# Minibinder mutations at the C-terminal helices of a DUF7674 protein

A tyrosine stands out from the helical surface studied here, among small hydrophobic and polar side chains and not far from a lysine. The target is a DUF7674 domain-containing protein from Chitinophagaceae, and the binder has 64 residues, with two helices at the interface. All structures and binding effects are computed predictions, not experimental findings.

Target sequence: MECIWQYSCIIKTTIMNQYEIPAMIEDKIPGICPEIKKISAFGDAVQIMNVLAGYSKKMLSLHNLPKVIQCMRLVGTIYGKGNRFVKSAIENVFVFSFSSWQAKCNDREWKVIQTKIPVTLYSVYVQQMSTSGL

Starting binder: MSKKEKLEEEKAVARVQLKELDAVIQRIIKEYEENGGKEDVEAYKMTLISLMDIRQRLVNIIRQ

Co-folded model of the target and the binder:
């Protein structure tokens, strides 16, 4: 049960599950904590990503690009570490919402956001757009 | 040719170009993933941004 089993467990636990997301969010975006704490008790990655997308869109409407970039970087970190369930929630909720972000900002703001989106998330977004067509 | 006919011809060309562009985009993403995200991450992202800008212009033509 020694070294090989421990390596297997360690490798598996370095992948983030849906119950580990709230601690990272509280550390990086404290102002969103109350809504996240309620949702995190159920481990609902989809609802967590919906809250983050809503927060990002609110910050866009206030022209607070630093906060939007902060959210994207956090979600990018979670995406790289997340399990299949967490990755799917990010793709289908957070990344999928990017098309609605473009309508909430001017061309200059969108250019800044495009350059700051983590490449892994931007690649998912571009893939979504090119496979759905129009 | 009437104005309406010229516009519909322009849209038809743009729709063909959009399908070709989307196929190119999908191939670029697939090749990048198959190569394990090599040293040209910045060039990859800039390529996708440029292609998405072109894509948006085609969409705008189609939706006129």

Residues numbered above 100 belong to the target, and the rest to the binder unless stated otherwise. Each design is made from and compared with the template, the best design so far.

## The helical face around Tyr122

The first design has methionine in place of Ile29 (on Val126 and Gln127), arginine in place of Leu48 (on Tyr122, Ser123 and Val126) and methionine in place of Ile49 (on Gln114, Thr115 and Tyr122). Against the template, it loses heavily on predicted affinity. No reliable pose emerges. Burying a charge at position 48 is a plausible cost, though the mutations cannot be separated.

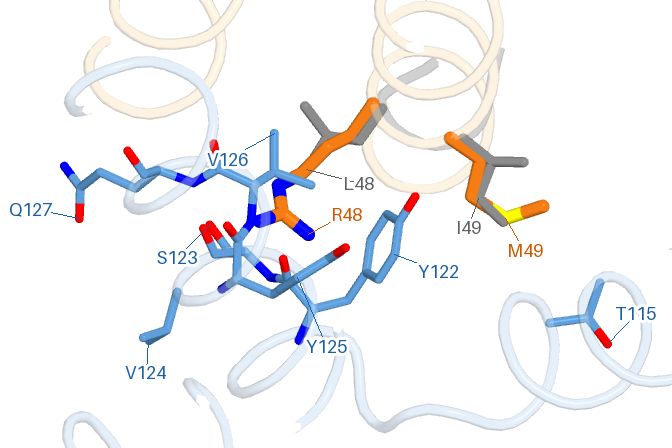
Met49 and Arg48 overlaid on the template's pose near Tyr122 and Val126, with old side chains gray, new ones orange and target residues blue. Throughout, dashed lines are the polar contacts of just the one model drawn; only those that persist from model to model count as bonds in the text.

The next design puts arginine in place of Gln26, which hydrogen-bonds to the Ser130 backbone and touches Ser130 and Thr131. It also has histidine in place of Lys45, which bonds to the backbones of Gln114, Thr115 and Ile117 and rests on Thr115 and Val119. Predicted binding improves, and this becomes the template. Arg26 keeps only the hydrogen bond. His45 retains the Gln114 bond and the packing, and adds Tyr122. Its ring may suit this partly aromatic patch, but either mutation could be responsible.

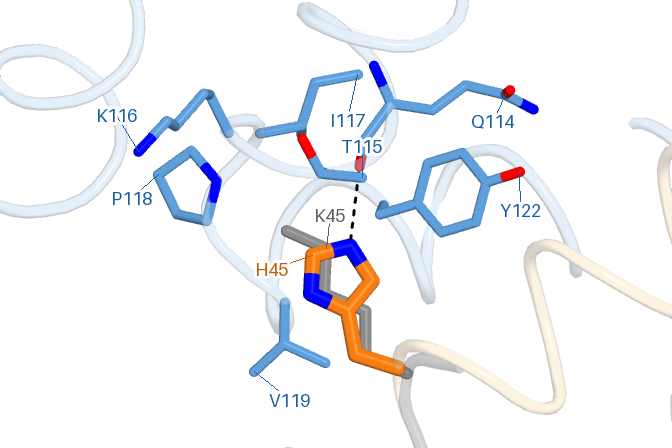
Histidine in place of Lys45, near Gln114, Thr115, Val119 and Tyr122.

With methionine in place of Leu18 (on Leu134), isoleucine in place of the new His45 and valine in place of the central Leu48, affinity will probably fall sharply. The binder shifts to another pose, where none of the three holds a lasting contact. Isoleucine cannot make histidine's hydrogen bond, and valine may be too short.

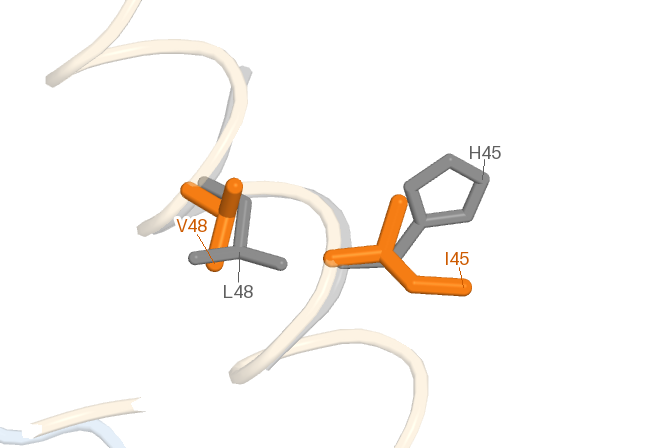
Ile45 and Val48, with the template overlaid on the variant's pose and no target residue close enough to draw.

Another design combines proline in place of Leu48, over Tyr122 and Val126, with methionine in place of Arg55, which lies on Met129 and bonds to the Met129 and Gly133 backbones. According to the prediction, the binder becomes far worse at holding the target. The pose changes and neither new residue stays in contact. Proline probably distorts helix 2, and methionine's side chain offers no hydrogen-bond donor.

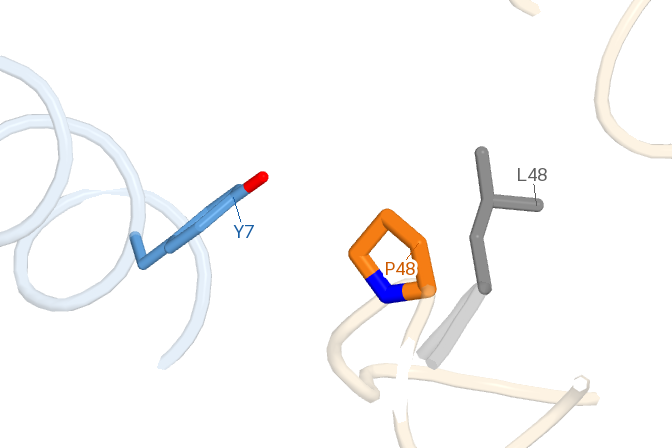
Proline in place of Leu48 near the target's Tyr7, with the template overlaid on the variant's pose.

## Lys111 and the flanking contacts

Asparagine in place of Tyr44, which touches Val119 and hydrogen-bonds to Ser123, accompanies glutamine in place of Asp53, the salt-bridge partner of Lys111. This form is predicted to grip much less tightly. Its placement is uncertain, perhaps because an aromatic surface and a charge pair go together.

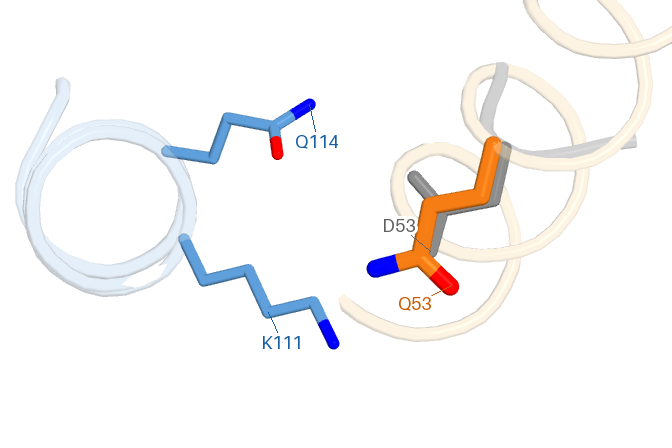
Glutamine in place of Asp53, with Lys111 and Gln114.

The following design has serine in place of Ile49 (on Tyr122), asparagine in place of Asp53 (paired with Lys111) and tryptophan in place of Arg55 (on Met129). It trails the template badly in predicted affinity and finds no dependable pose. Lost hydrophobic bulk, lost charge and an ill-fitting ring are all possible causes.

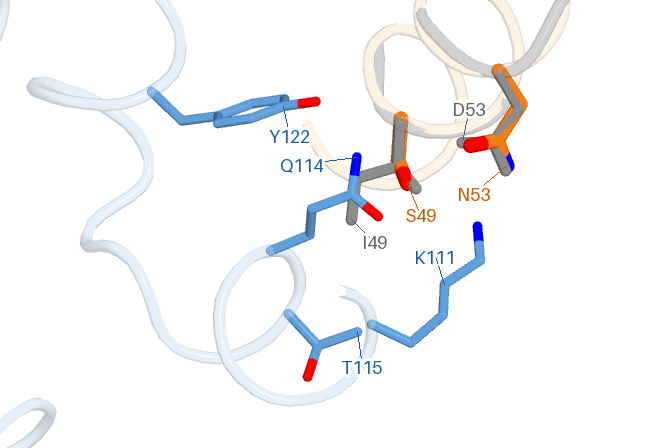
Ser49 and Asn53 overlaid on the template's pose, near Lys111, Gln114 and Tyr122.

Next come arginine in place of Ile29 (on Val126), alanine in place of Ile49 (on Thr115 and Tyr122) and leucine in place of Arg63, which only grazes Leu134. Modelled binding worsens greatly, and the complex is poorly defined. The two isoleucine mutations are the likelier causes, since both remove established hydrophobic contacts.

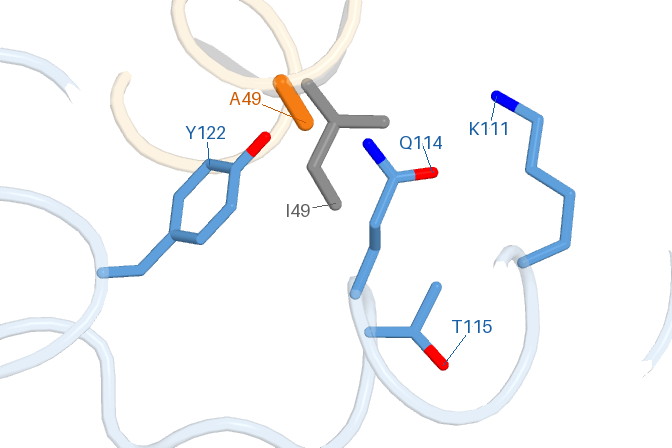
Ala49 overlaid on the template's pose, near Gln114, Thr115 and Tyr122.

Given leucine in place of Ile29 (on Val126 and Gln127) and phenylalanine in place of His45 (bonded to Gln114), affinity is expected to drop steeply. No trustworthy pose results. Phenylalanine keeps a ring but cannot donate a hydrogen bond to the target's backbone, which may matter here.

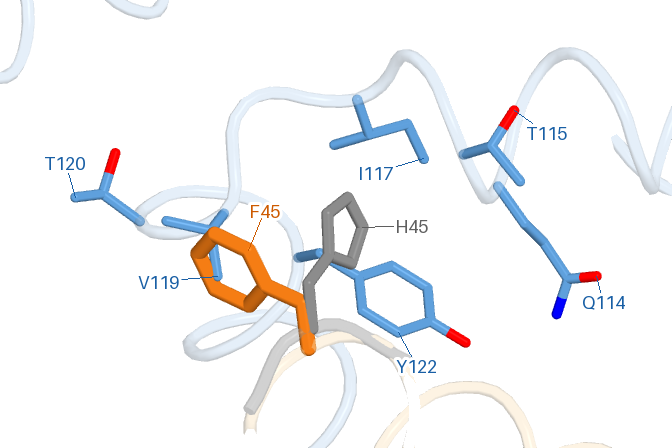
Phe45 overlaid on the template's pose, near Gln114, Val119 and Tyr122.

Glutamate in place of Asp22, which rests on Ser130, is paired with asparagine in place of Asp53, opposite Lys111. The prediction makes this binder a far weaker partner. Glu22 still touches Ser130, but Asn53 merely brushes Gln114, and Arg55 loses its Gly133 bond. Asparagine is close to aspartate in shape, so the missing salt bridge is a likely cause.

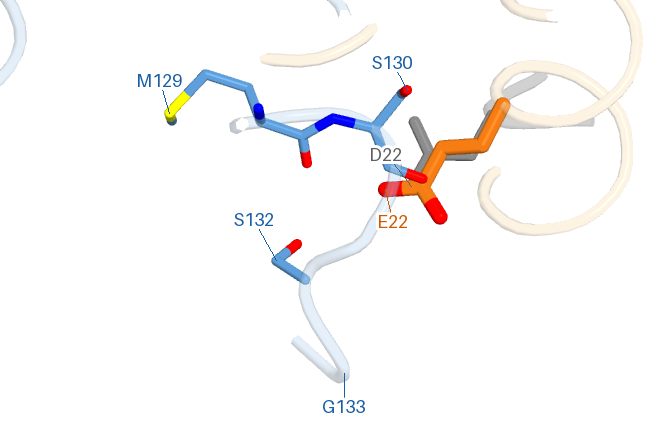
Glutamate in place of Asp22, near Met129, Ser130 and Gly133.

## The Val126 to Leu134 stretch and its neighbors

Leu18 and Val59 both touch Leu134, while Tyr44 meets Val119 and Ser123. A form with methionine in place of Leu18, valine in place of Tyr44 and arginine in place of Val59 has a much looser computed grip. Arg59 bonds to the Gly133 and Leu134 backbones, and Asp53 gains a bond to Gln114. However, Val44 loses steady contact, Met18 only skims Gly133, Leu48 leaves Val126 and Arg55 releases Gly133. New bonds at the edges apparently cannot repay lost central packing.

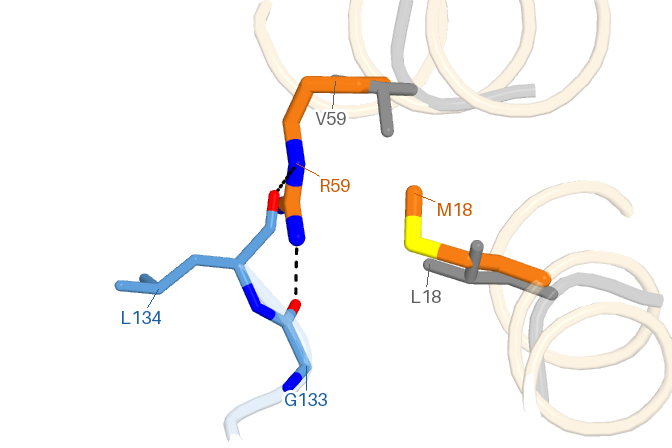
Arg59 and Met18, with Gly133 and Leu134.

Another design carries methionine in place of Ile25 (on Ser130), arginine in place of Asp53 (paired with Lys111) and alanine in place of Arg63 (scarcely on Leu134). It falls far behind the template on predicted affinity. The pose is unresolved, and repulsion between Arg53 and Lys111 is a reasonable suspect.

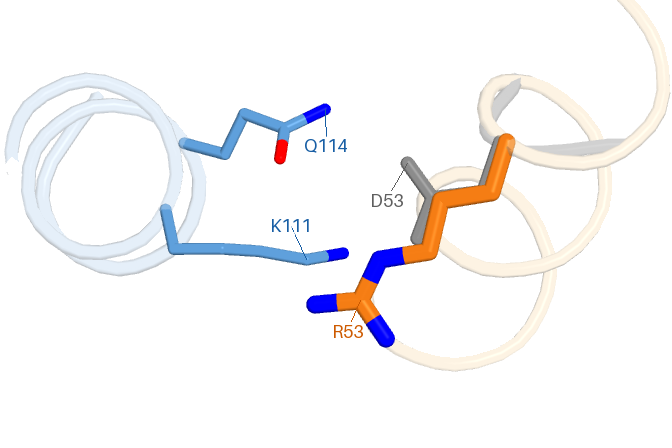
Arg53 overlaid on the template's pose, with Lys111 and Gln114.

For valine in place of Leu48 (on Tyr122 and Val126) with glutamine in place of Arg55 (bonded to Met129 and Gly133), computed binding deteriorates sharply. No convincing complex forms. Both side chains are shorter and may fail to reach their partners.

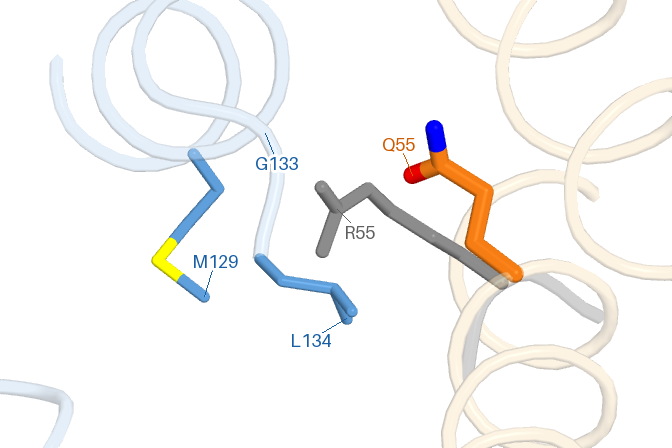
Gln55 overlaid on the template's pose, near Met129, Gly133 and Leu134.

Leucine in place of Asp22 and valine in place of Ile25 both alter contacts with Ser130, while serine in place of Ile62 changes a residue that meets Leu134 in the starting design. Affinity will probably decrease greatly. With no secure pose, the contacts cannot explain why.

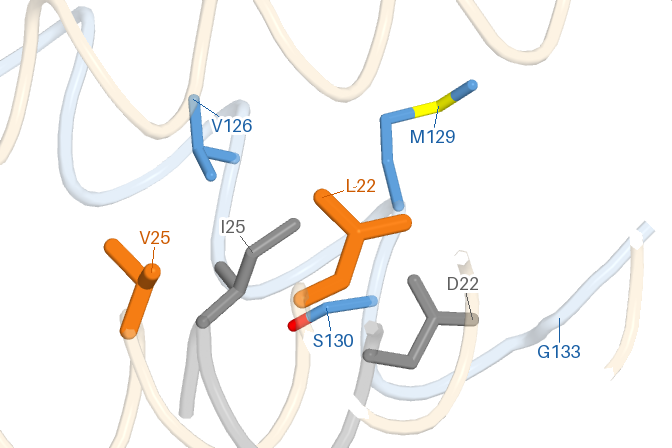
Leu22 and Val25 overlaid on the template's pose, near Val126, Met129 and Ser130.

The next design has glutamate in place of Arg26 (bonded to Ser130), isoleucine in place of Leu48 (on Tyr122 and Val126) and histidine in place of Asp53 (paired with Lys111). It is predicted to hold the target far less well, and its position is unsettled. Two polar interactions are put at risk, and isoleucine's branching may fit less well than leucine's.

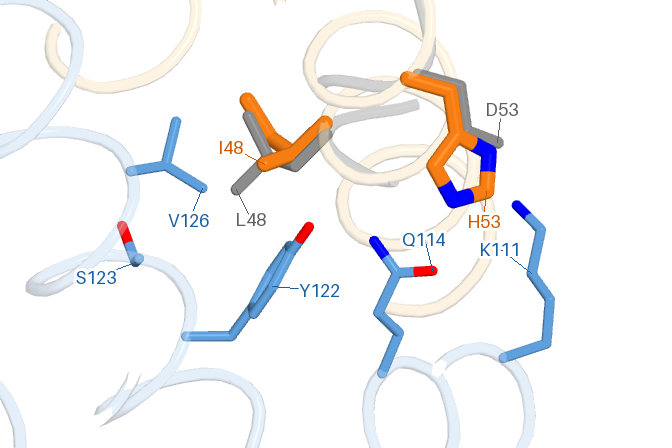
Ile48 and His53 overlaid on the template's pose, near Lys111, Tyr122 and Val126.

## Ser130 and the Gln114 patch

Asparagine in place of Asp22 (on Ser130) and leucine in place of Ile29 (on Val126 and Gln127) join aspartate in place of Glu31, which has no lasting target contact. This form is predicted to grip more tightly and becomes the template. Asn22 stays on Ser130, Asp31 remains clear of the target, and Leu29 adds Ser123 to its partners. Asp53 gains a bond to Gln114, while Tyr44 and Leu48 stop packing against Ser123 and Arg55 loses Gly133. No single mutation can be credited, but leucine's success in this combination points to Phe45 as the earlier liability.

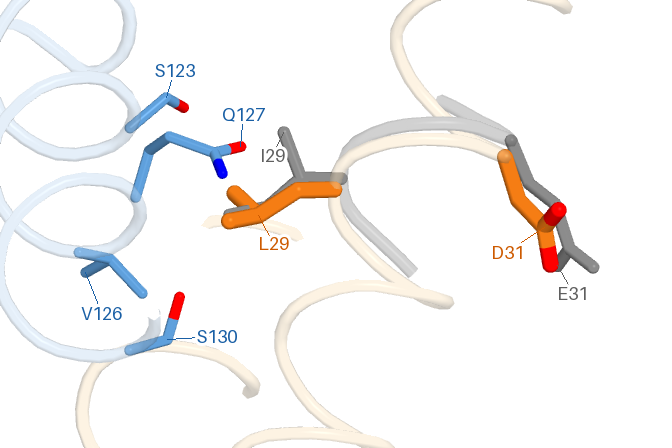
Leu29 and Asp31, with Ser123, Val126, Gln127 and Ser130.

Threonine in place of Ile49 (on Gln114, Thr115 and Tyr122) comes with histidine in place of Arg55 (on Met129) and leucine in place of Ile62 (now out of steady contact). Against the new template, the variant loses heavily on predicted affinity. His55 preserves the Met129 contacts and Leu62 stays clear. Thr49 trades its packing for a hydrogen bond to Tyr122, His45 gains a bond to the Ile117 backbone, and Asp53 loses Gln114. Hydrophobic cover at position 49 seems worth more than the added bonds.

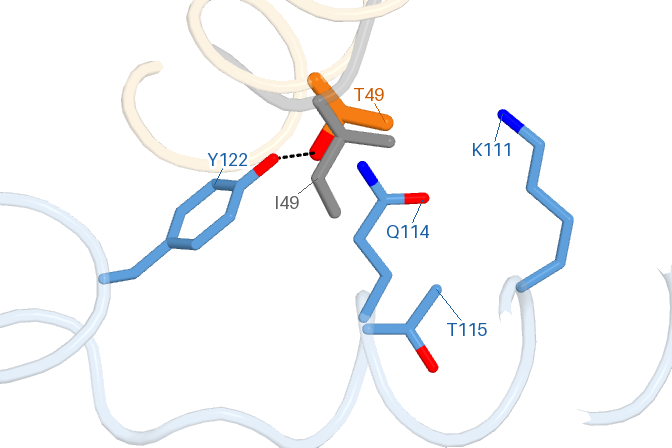
Threonine in place of Ile49, near Gln114, Thr115 and Tyr122.

Three starting residues return with aspartate in place of Asn22 and glutamine in place of Arg26, both at Ser130, and lysine in place of His45, beside Gln114 and Tyr122. Predicted binding worsens. Asp22 and Gln26 still engage Ser130, and Lys45 bonds to the Thr115 and Ile117 backbones but misses Tyr122. Asp53 loses Gln114, and Arg55 no longer packs against Met129. This again suggests, without isolating it, a benefit from histidine's ring.

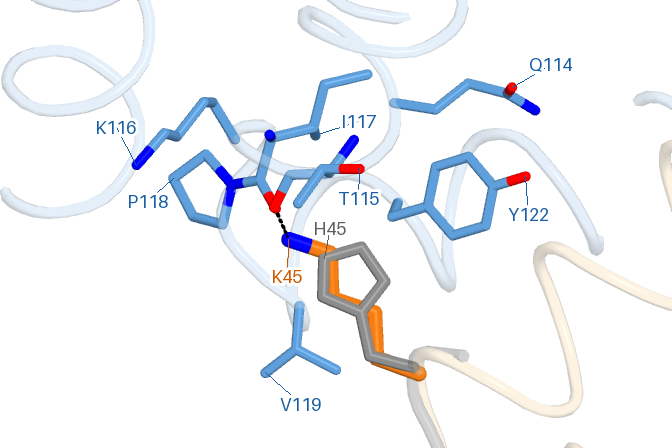
Lysine in place of His45, near Thr115, Ile117, Val119 and Tyr122.

## What the interface favors

The best design carries Asn22, Arg26, Leu29, Asp31 and His45. It is predicted to bind better than the starting binder, with a confidently modelled interface.

Final binder: MSKKEKLEEEKAVARVQLKELNAVIRRILKDYEENGGKEDVEAYHMTLISLMDIRQRLVNIIRQ

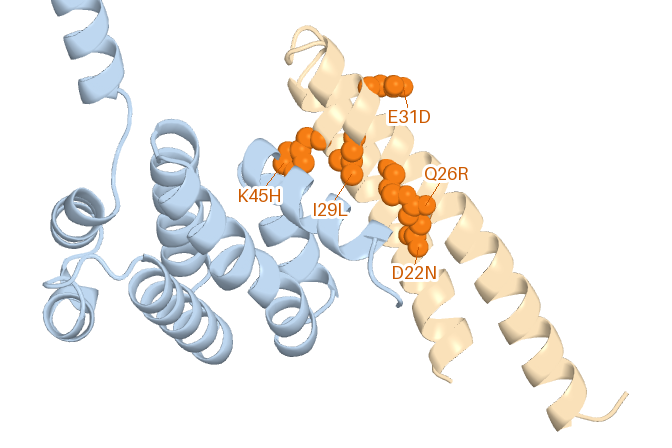
The final complex, with the target pale blue, the binder pale orange and side chains that differ from the start as orange spheres.

Because every design combines mutations, preferences at single positions are inferences. The predictions favor a hydrophobic center, with Leu48 and Ile49 on Tyr122 and Leu29 and Met52 on Val126, although position 52 is never varied. Beside it they favor Tyr44 across Val119 and Ser123, and at position 45 a ring that can also hydrogen-bond, as histidine does to the Gln114 backbone.

At the edges, they favor a negative charge at position 53 facing Lys111, and long hydrogen-bond donors at positions 26 and 55 for the Ser130 and Met129 backbones. They disfavor proline, charge or branching near the backbone at position 48, small or polar residues at 49, neutral or positive residues at 53, and extra hydrogen bonds gained at the expense of central packing.